Interviewer: A phenylalanine on a loop stands out at this site, with several binder side chains gathered around it. It belongs to our target, a pentapeptide repeat-containing protein from Verrucomicrobiota.

The target sequence is: MKISNNNFANEEVVLDFHEYESCQFTNCRFVVLGYGPFALNQCEVVNCEFTFAGPAASTIQTMTTIYHNIGEQGKQLIEGTFDSIRNAGANKPA

The starting design, an 84-residue minibinder, is: SLSALEYIKIFLSLAQEYHLVFNEKYFDENGVQIKELTKKDEELESEQESAVSRFSYYVEEEDKEGMKKVIEDVEKLLEELKNS

This is the structural model for those sequences.
């Protein structure tokens, strides 16, 4: 759902299913749960942090397990995932 | 009736509680599985995954009746998970 031209300060903001446009966030904690998409378009973000919780946090824990417990192939899988993340901005498809 | 944003809030709250209850039943604090899922809880997990997908679709369609129905389904799934 789209939220426009609003200001948020000193609060927790759960991002799932929210499209923020032209909003300002100051001293907020963004929470990504992994249930749905979100967007921050034309927003000003000042002194905020991102956190993962729920299924998103479980996914991070799974990546940790793969990295440490499945040997060299596991390490390469996770490093490959971060390589894809790093390259996404450089290879933006239209 | 509630707004779509209010339905989203309710759904996310219920889905988070489901996730916490499920993890407490089957996983330790390090994310390691400590117990095999029962057949019933496997079915509940499958239904919960379906509910999440349907909710996402109803948000995209701005279908508040669909959102409400999924919320009701997740409430039942949560109660069954707690009692299984």
């Amino acid at each position: 759902m789209k939220i426009s031209n609003n200001n948020f300060a000193n609060e927790e903001v759960v991002l799932d299913f929210h499209e923020y446009e032209s909003c300002q966030f100051t001293n907020c904690r963004f929470v990504v749960l992994g249930y749905g998409p979100f967007a921050l378009n034309q927003c000003e973000v000042v002194n905020c942090e991102f956190t993962f919780a729920g299924p998103a946090a479980s996914t991070i824990q799974t990546m940790t397990t793969i990295y440490h417990n499945i040997g060299e192939q596991g390490k390469q899988l996770i490093e490959g995932t971060f390589d894809s993340i790093r390259n996404a901005g450089a290879n933006k498809p239209a | 009736s509630l707004s779509a944003l209010e339905y989203i809030k309710i759904f996310l709250s219920l889905a988070q509680e489901y996730h916490l209850v499920f993890n407490e039943k089957y996983f330790d604090e390090n994310g390691v599985q400590i117990k095999e899922l029962t057949k019933k809880d496997e079915e509940l997990e499958s239904e919960q995954e379906s509910a999440v997908s349907r909710f996402s679709y109803y948000v995209e369609e701005e279908d508040k009746e669909g959102m409400k129905k999924v919320i009701e389904d997740v409430e039942k799934l949560l109660e069954e998970l707690k009692n299984s």

How do they meet?

Designer: Every structure and outcome here comes from computation, so better and worse describe predictions, with no affinity measured. That phenylalanine is target F17. The binder surrounds it with I8, F11 and L12 from helix 1 and F55, S56 and V59 from helix 2. Binder L12, A15 and V52 meet target Y35. At one end, binder A4, L5 and I8 touch target M1. At the other, binder H19 hydrogen-bonds to target G54 and S58, and the backbone of binder N30 to target Q61.

Interviewer: We compare each design with the incumbent, the best so far. What does E62S do to the starting binder?

Designer: It is expected to hurt badly. E62 sits in a loop and only grazes target M1, yet with serine the model cannot place the binder reliably. So faint a contact doesn't explain the result.

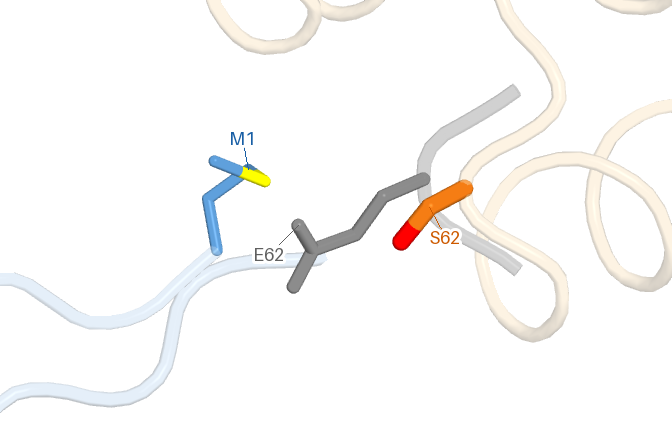
E62S near target M1, with the old side chain gray, the new one orange and target residues blue. Each close-up shows one of several predicted models, with close polar atoms joined by dashes; the description keeps to bonds found in a majority of the models.

Interviewer: And A15R?

Designer: That design is far less likely to bind, by the model. A15, on helix 1, rests against target Y35 and hydrogen-bonds to it through its backbone. With arginine, no dependable complex emerges. Such a close approach probably leaves too little room for a long, charged side chain.

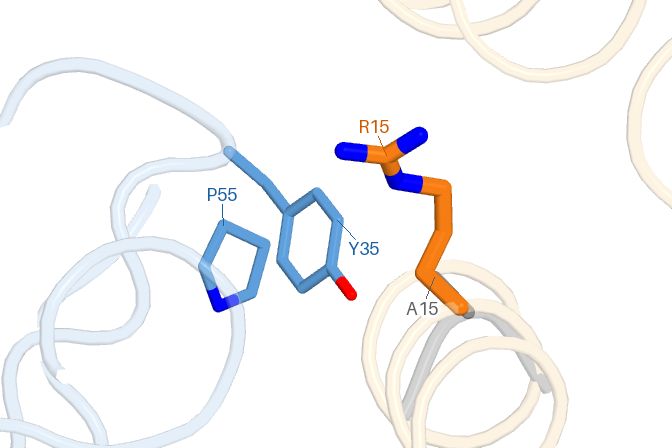
A15R beside target Y35 and P55, overlaid on the earlier design's pose.

Interviewer: What about A4H, N30Y and F55Y together?

Designer: They are expected to hurt a great deal. The original residues meet target M1, Q61 and F17, respectively. All three replacements are larger, and the binder's placement becomes uncertain, but the blame cannot be divided among them.

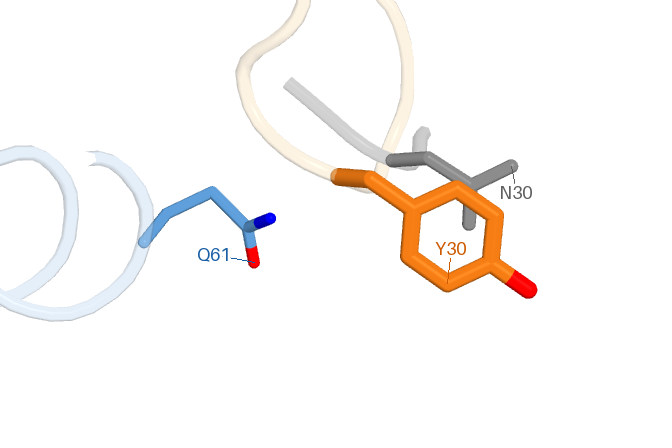
N30Y near target Q61, overlaid on the earlier design's pose.

Interviewer: How does L5E fare?

Designer: It is expected to help, and becomes the incumbent. Leucine, early in helix 1, lies against target M1 and I3. Glutamate keeps M1, gives up I3 and reaches target H18 with a hydrogen bond. A carboxylate suits a histidine partner, which plausibly outweighs the loosening of binder A4 from M1 and binder S56 from F17.

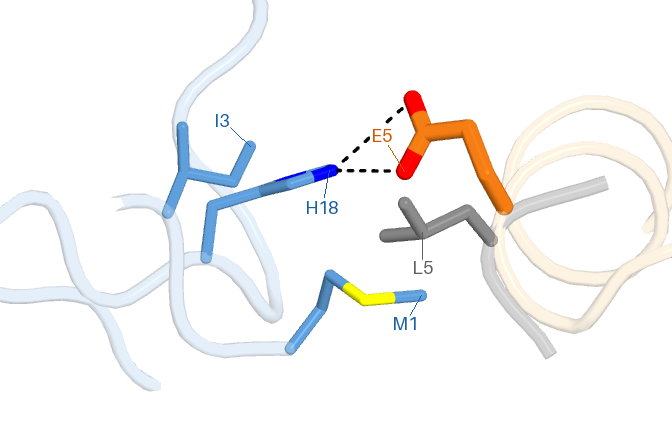
L5E with target M1, I3 and H18.

Interviewer: Suppose we add A4M, L12N and F55K.

Designer: The model makes binding much less likely, and offers no trustworthy arrangement. A4 hardly reaches the target now, but L12 touches target D16, F17, L33 and Y35, and F55 meets F17. Polar replacements in that largely hydrophobic patch are the natural suspects, though neither is isolated.

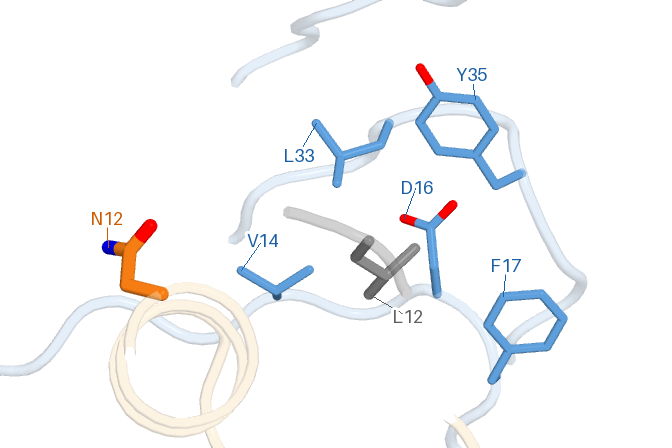
L12N among target V14, D16, F17, L33 and Y35, overlaid on the earlier design's pose.

Interviewer: What happens with E5P?

Designer: It is expected to hurt. Proline still touches target M1 but loses H18, and binder L12 slips off target L33. Proline's side chain cannot hydrogen-bond, which supports the idea that the H18 bond is useful, although it may also disturb the helix.

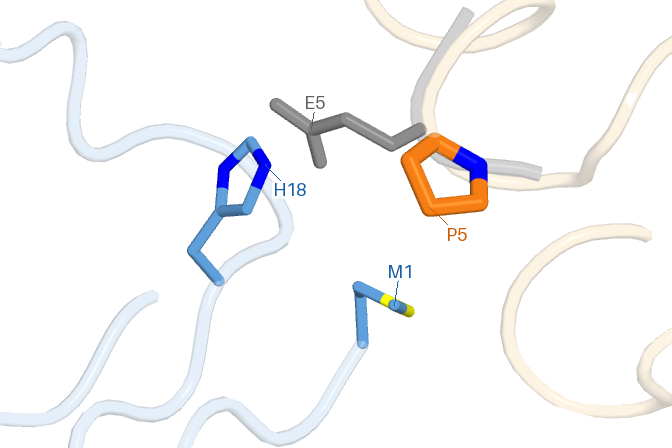
E5P with target M1 and H18.

Interviewer: And E5G with A15S and F55L?

Designer: Binding is far less likely, by the model, which cannot settle on a position for the binder. Glycine removes the side chain that reaches target H18, serine adds a hydroxyl beside target Y35, and leucine replaces a ring against target F17. Any of these could contribute.

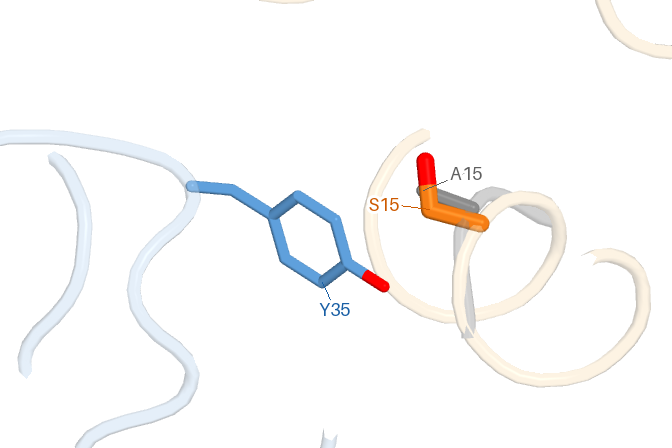
A15S beside target Y35, overlaid on the earlier design's pose.

Interviewer: Take E5L, Q16F and V59F.

Designer: That combination is expected to hurt severely, and its docking is unreliable. Leucine cannot supply the hydrogen bond to target H18. One phenylalanine replaces a glutamine that brushes target L33, Y35 and A53, and the other replaces a compact valine against target F17. Crowding is possible, but unproven.

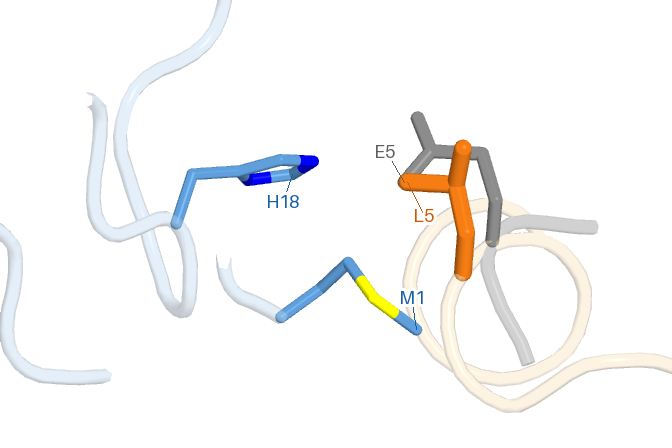
E5L with target M1 and H18.

Interviewer: What does H19Y do?

Designer: It makes the design more likely to bind, by the model, so we carry it forward with E5. In the incumbent, this helix 1 histidine lies against target G54 and P55 and hydrogen-bonds to S58. Tyrosine keeps all that and restores the starting design's bond to the G54 backbone. Binder Q16 also gains packing and a hydrogen bond with target Y35, while binder L12 loses target L33. The benefit may come from this wider adjustment.

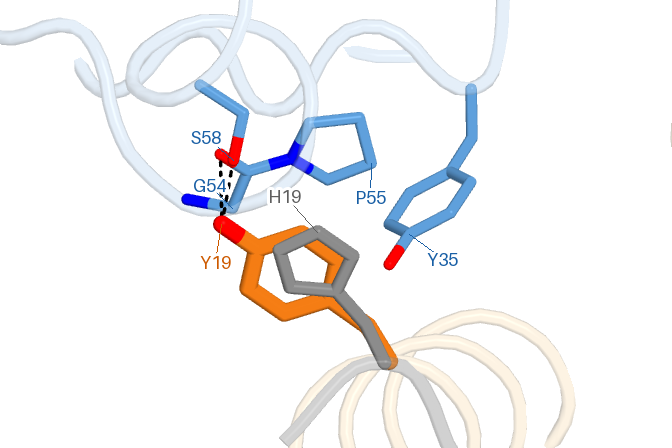
H19Y with target Y35, G54, P55 and S58.

Interviewer: How about L12F, A15Y and F55E?

Designer: Expect them to hurt considerably. No convincing complex is predicted. Two bulky rings arrive where leucine and alanine already fit against target Y35, and a negative charge replaces a ring beside target F17. Both crowding and lost hydrophobic contact are plausible.

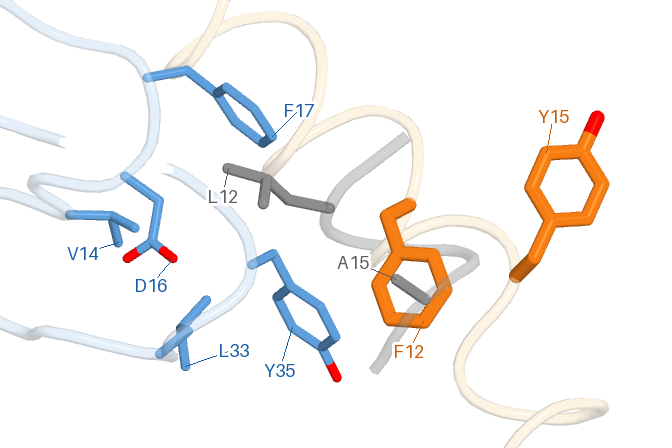
L12F and A15Y near target V14, D16, F17, L33 and Y35, overlaid on the earlier design's pose.

Interviewer: And Q16M, N23Q and S56G?

Designer: Together they are expected to help, and all three enter the incumbent. On helix 1, methionine gives up glutamine's hydrogen bond to target Y35, keeps the packing on L33 and Y35, and extends to G54. A flexible, nonpolar chain seems suited to that surface. Binder position 23 only skims target S58 either way, and position 56 stays marginal beside target F17. Methionine makes the clearest change in contacts, but the credit belongs to the set.

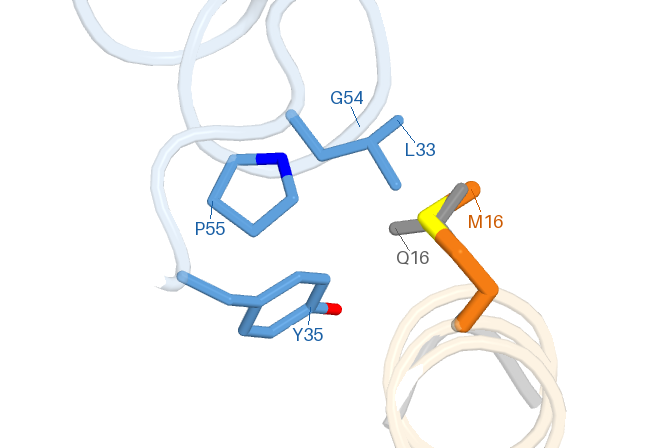
Q16M with target L33, Y35, G54 and P55.

Interviewer: What do A15I, M16Q and Y19Q give?

Designer: A design much less likely to bind, by the model. Isoleucine still touches target Y35, but the backbone hydrogen bond disappears. Q16 no longer reaches target G54. Q19 loses both of tyrosine's hydrogen bonds and only brushes target Y35 and P55. Three neighbouring holds weaken at once, so their costs cannot be separated.

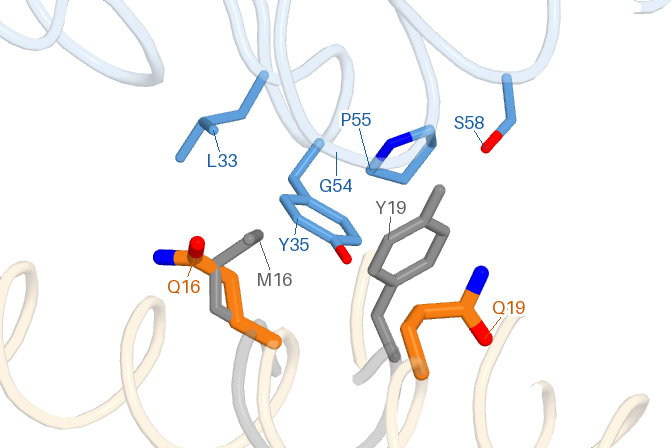
Y19Q and M16Q with target L33, Y35, G54, P55 and S58.

Interviewer: What about F55L alone?

Designer: It is expected to hurt greatly. Leucine still lies against target F17, so the contacts alone don't explain it. My inference is that this helix 2 position needs phenylalanine's broad, unsubstituted ring, either to meet F17 or to support the binder's own packing. Being hydrophobic is apparently not enough.

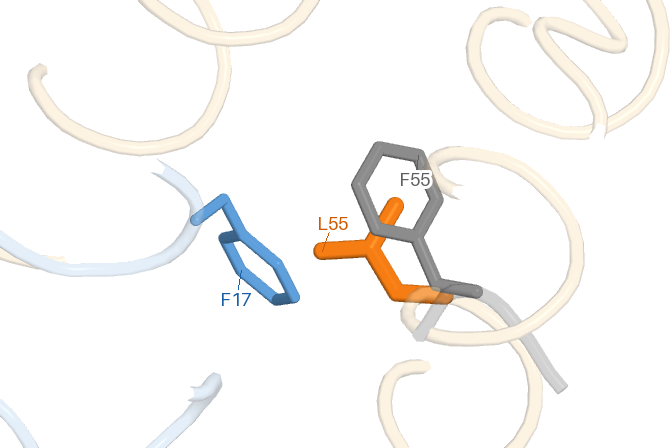
F55L against target F17.

Interviewer: And Y19H?

Designer: It is expected to make little difference, and the incumbent keeps tyrosine. Histidine loses the bond to the target G54 backbone but retains the packing on G54 and P55 and the bond to S58. So the G54 bond seems dispensable here, and tyrosine's earlier advantage may depend on its neighbours, which then included binder Q16.

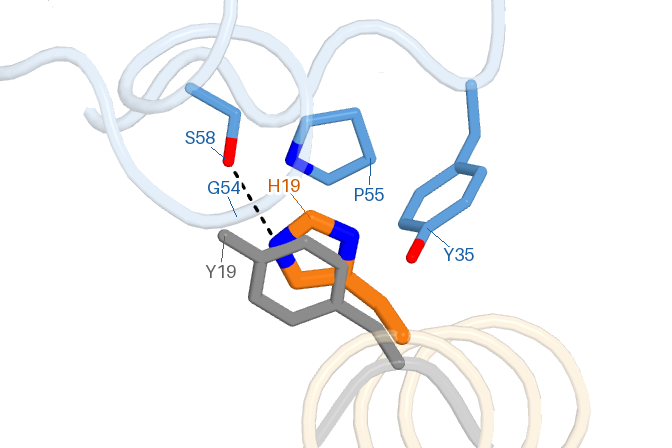
Y19H with target Y35, G54, P55 and S58.

Interviewer: Consider F11L, Y19F and N30D.

Designer: By the model, they leave binding far less likely. L11 scarcely reaches target F17, where phenylalanine sat against it. F19 covers target G54, P55 and S58 but, lacking the hydroxyl, forms neither hydrogen bond. D30 loses an already faint contact with target Q61. The first two look costlier, though neither is tested alone.

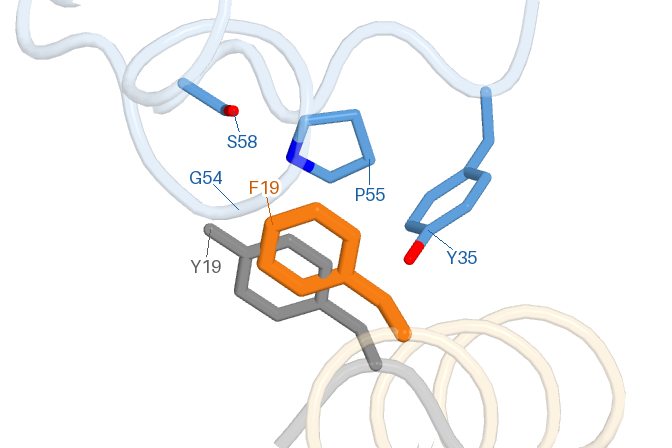
Y19F with target Y35, G54, P55 and S58.

Interviewer: How does M16L compare?

Designer: It is expected to hurt sharply. Methionine rests on target L33, Y35 and G54, whereas leucine only grazes target E12, V14, V31, L33 and A53. The interface shifts: binder E5 loses its packing on target H18, F11 on F17, and L12 on Y35. New contacts from binder L12 to target V14 and binder Y19 to target A53 don't compensate. Leucine's branch may fit poorly where the unbranched methionine and glutamine both sit.

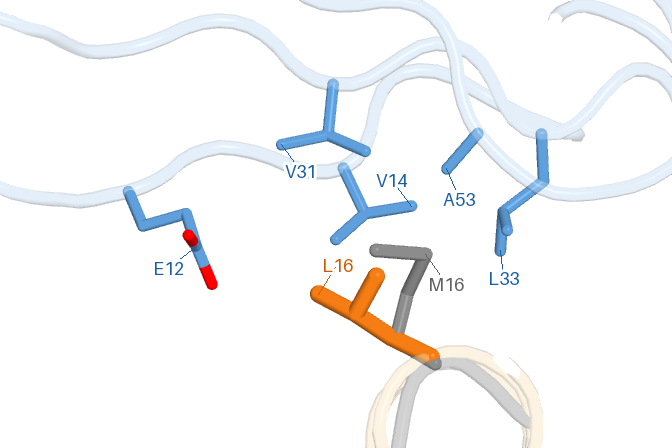
M16L near target E12, V14, V31, L33 and A53, with the old binder overlaid on the new pose.

Interviewer: What of E5M, A15W and N30H?

Designer: The design is much less likely to bind, by the model, and its orientation is unresolved. Methionine lacks the carboxylate that bonds to target H18, tryptophan brings great bulk beside target Y35, and histidine alters a marginal contact with target Q61. Crowding at binder position 15 would echo A15R, but remains a guess.

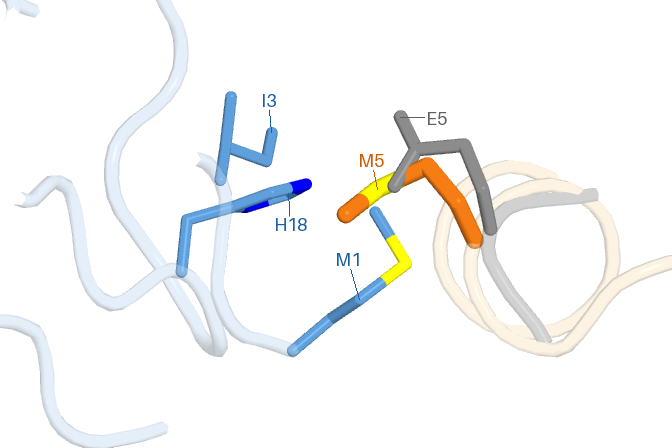
E5M near target M1, I3 and H18, overlaid on the earlier design's pose.

Interviewer: And A15V, Y19L and V59A?

Designer: These are expected to hurt heavily, with no credible placement on the target. Valine adds a branch beside target Y35, leucine cannot make tyrosine's bonds to target G54 and S58, and alanine offers target F17 less surface. Their individual effects are unknown.

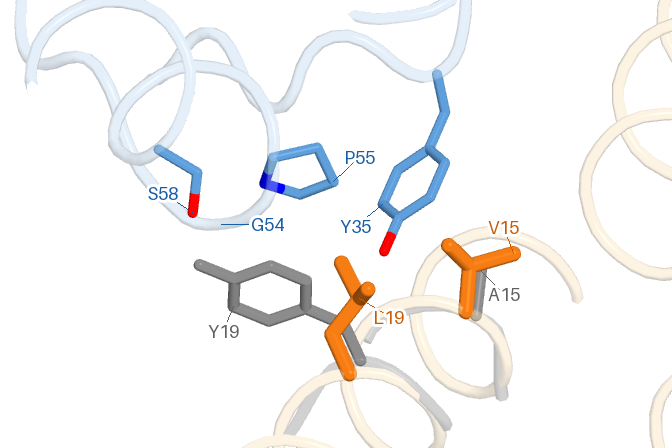
Y19L and A15V near target Y35, G54, P55 and S58, overlaid on the earlier design's pose.

Interviewer: Which design comes out best overall?

Designer: The one carrying L5E, Q16M, H19Y, N23Q and S56G. By the model, it is far more likely to bind than the start, and its interface is predicted with confidence.

Its sequence is: SLSAEEYIKIFLSLAMEYYLVFQEKYFDENGVQIKELTKKDEELESEQESAVSRFGYYVEEEDKEGMKKVIEDVEKLLEELKNS

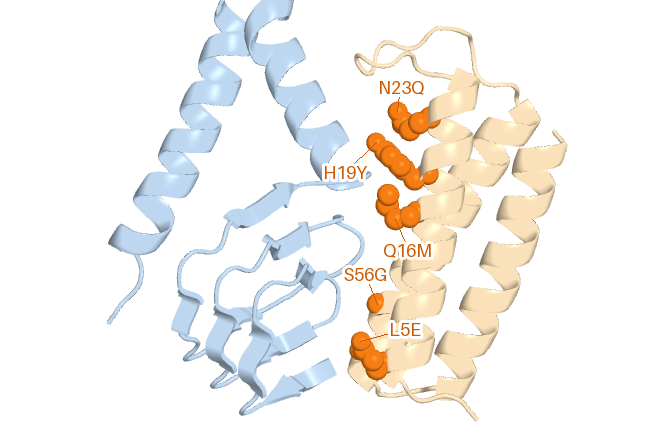
The whole final complex, with the target pale blue, the binder pale orange and side chains that differ from the start as orange spheres.

Interviewer: So what does this target want from a binder?

Designer: The predictions favor a hydrophobic cradle for target F17, built from binder I8, F11, L12, F55 and V59, with the clearest evidence for phenylalanine at 55. Against target Y35, they favor a small alanine at binder position 15, its backbone close enough to hydrogen-bond, supported by L12, V52 and a flexible, unbranched residue such as methionine at 16.

At the edges, they favor polar partners: glutamate at binder position 5 for target H18, and tyrosine or histidine at 19, lying over target G54 and P55 and bonding to S58.

They argue against arginine at 15, proline at 5, leucine at 16 or 55, and serine at 62, despite its faint contact. Other large residues at 15 and polar replacements around target F17 also look unfavorable, though that evidence comes only from combined substitutions.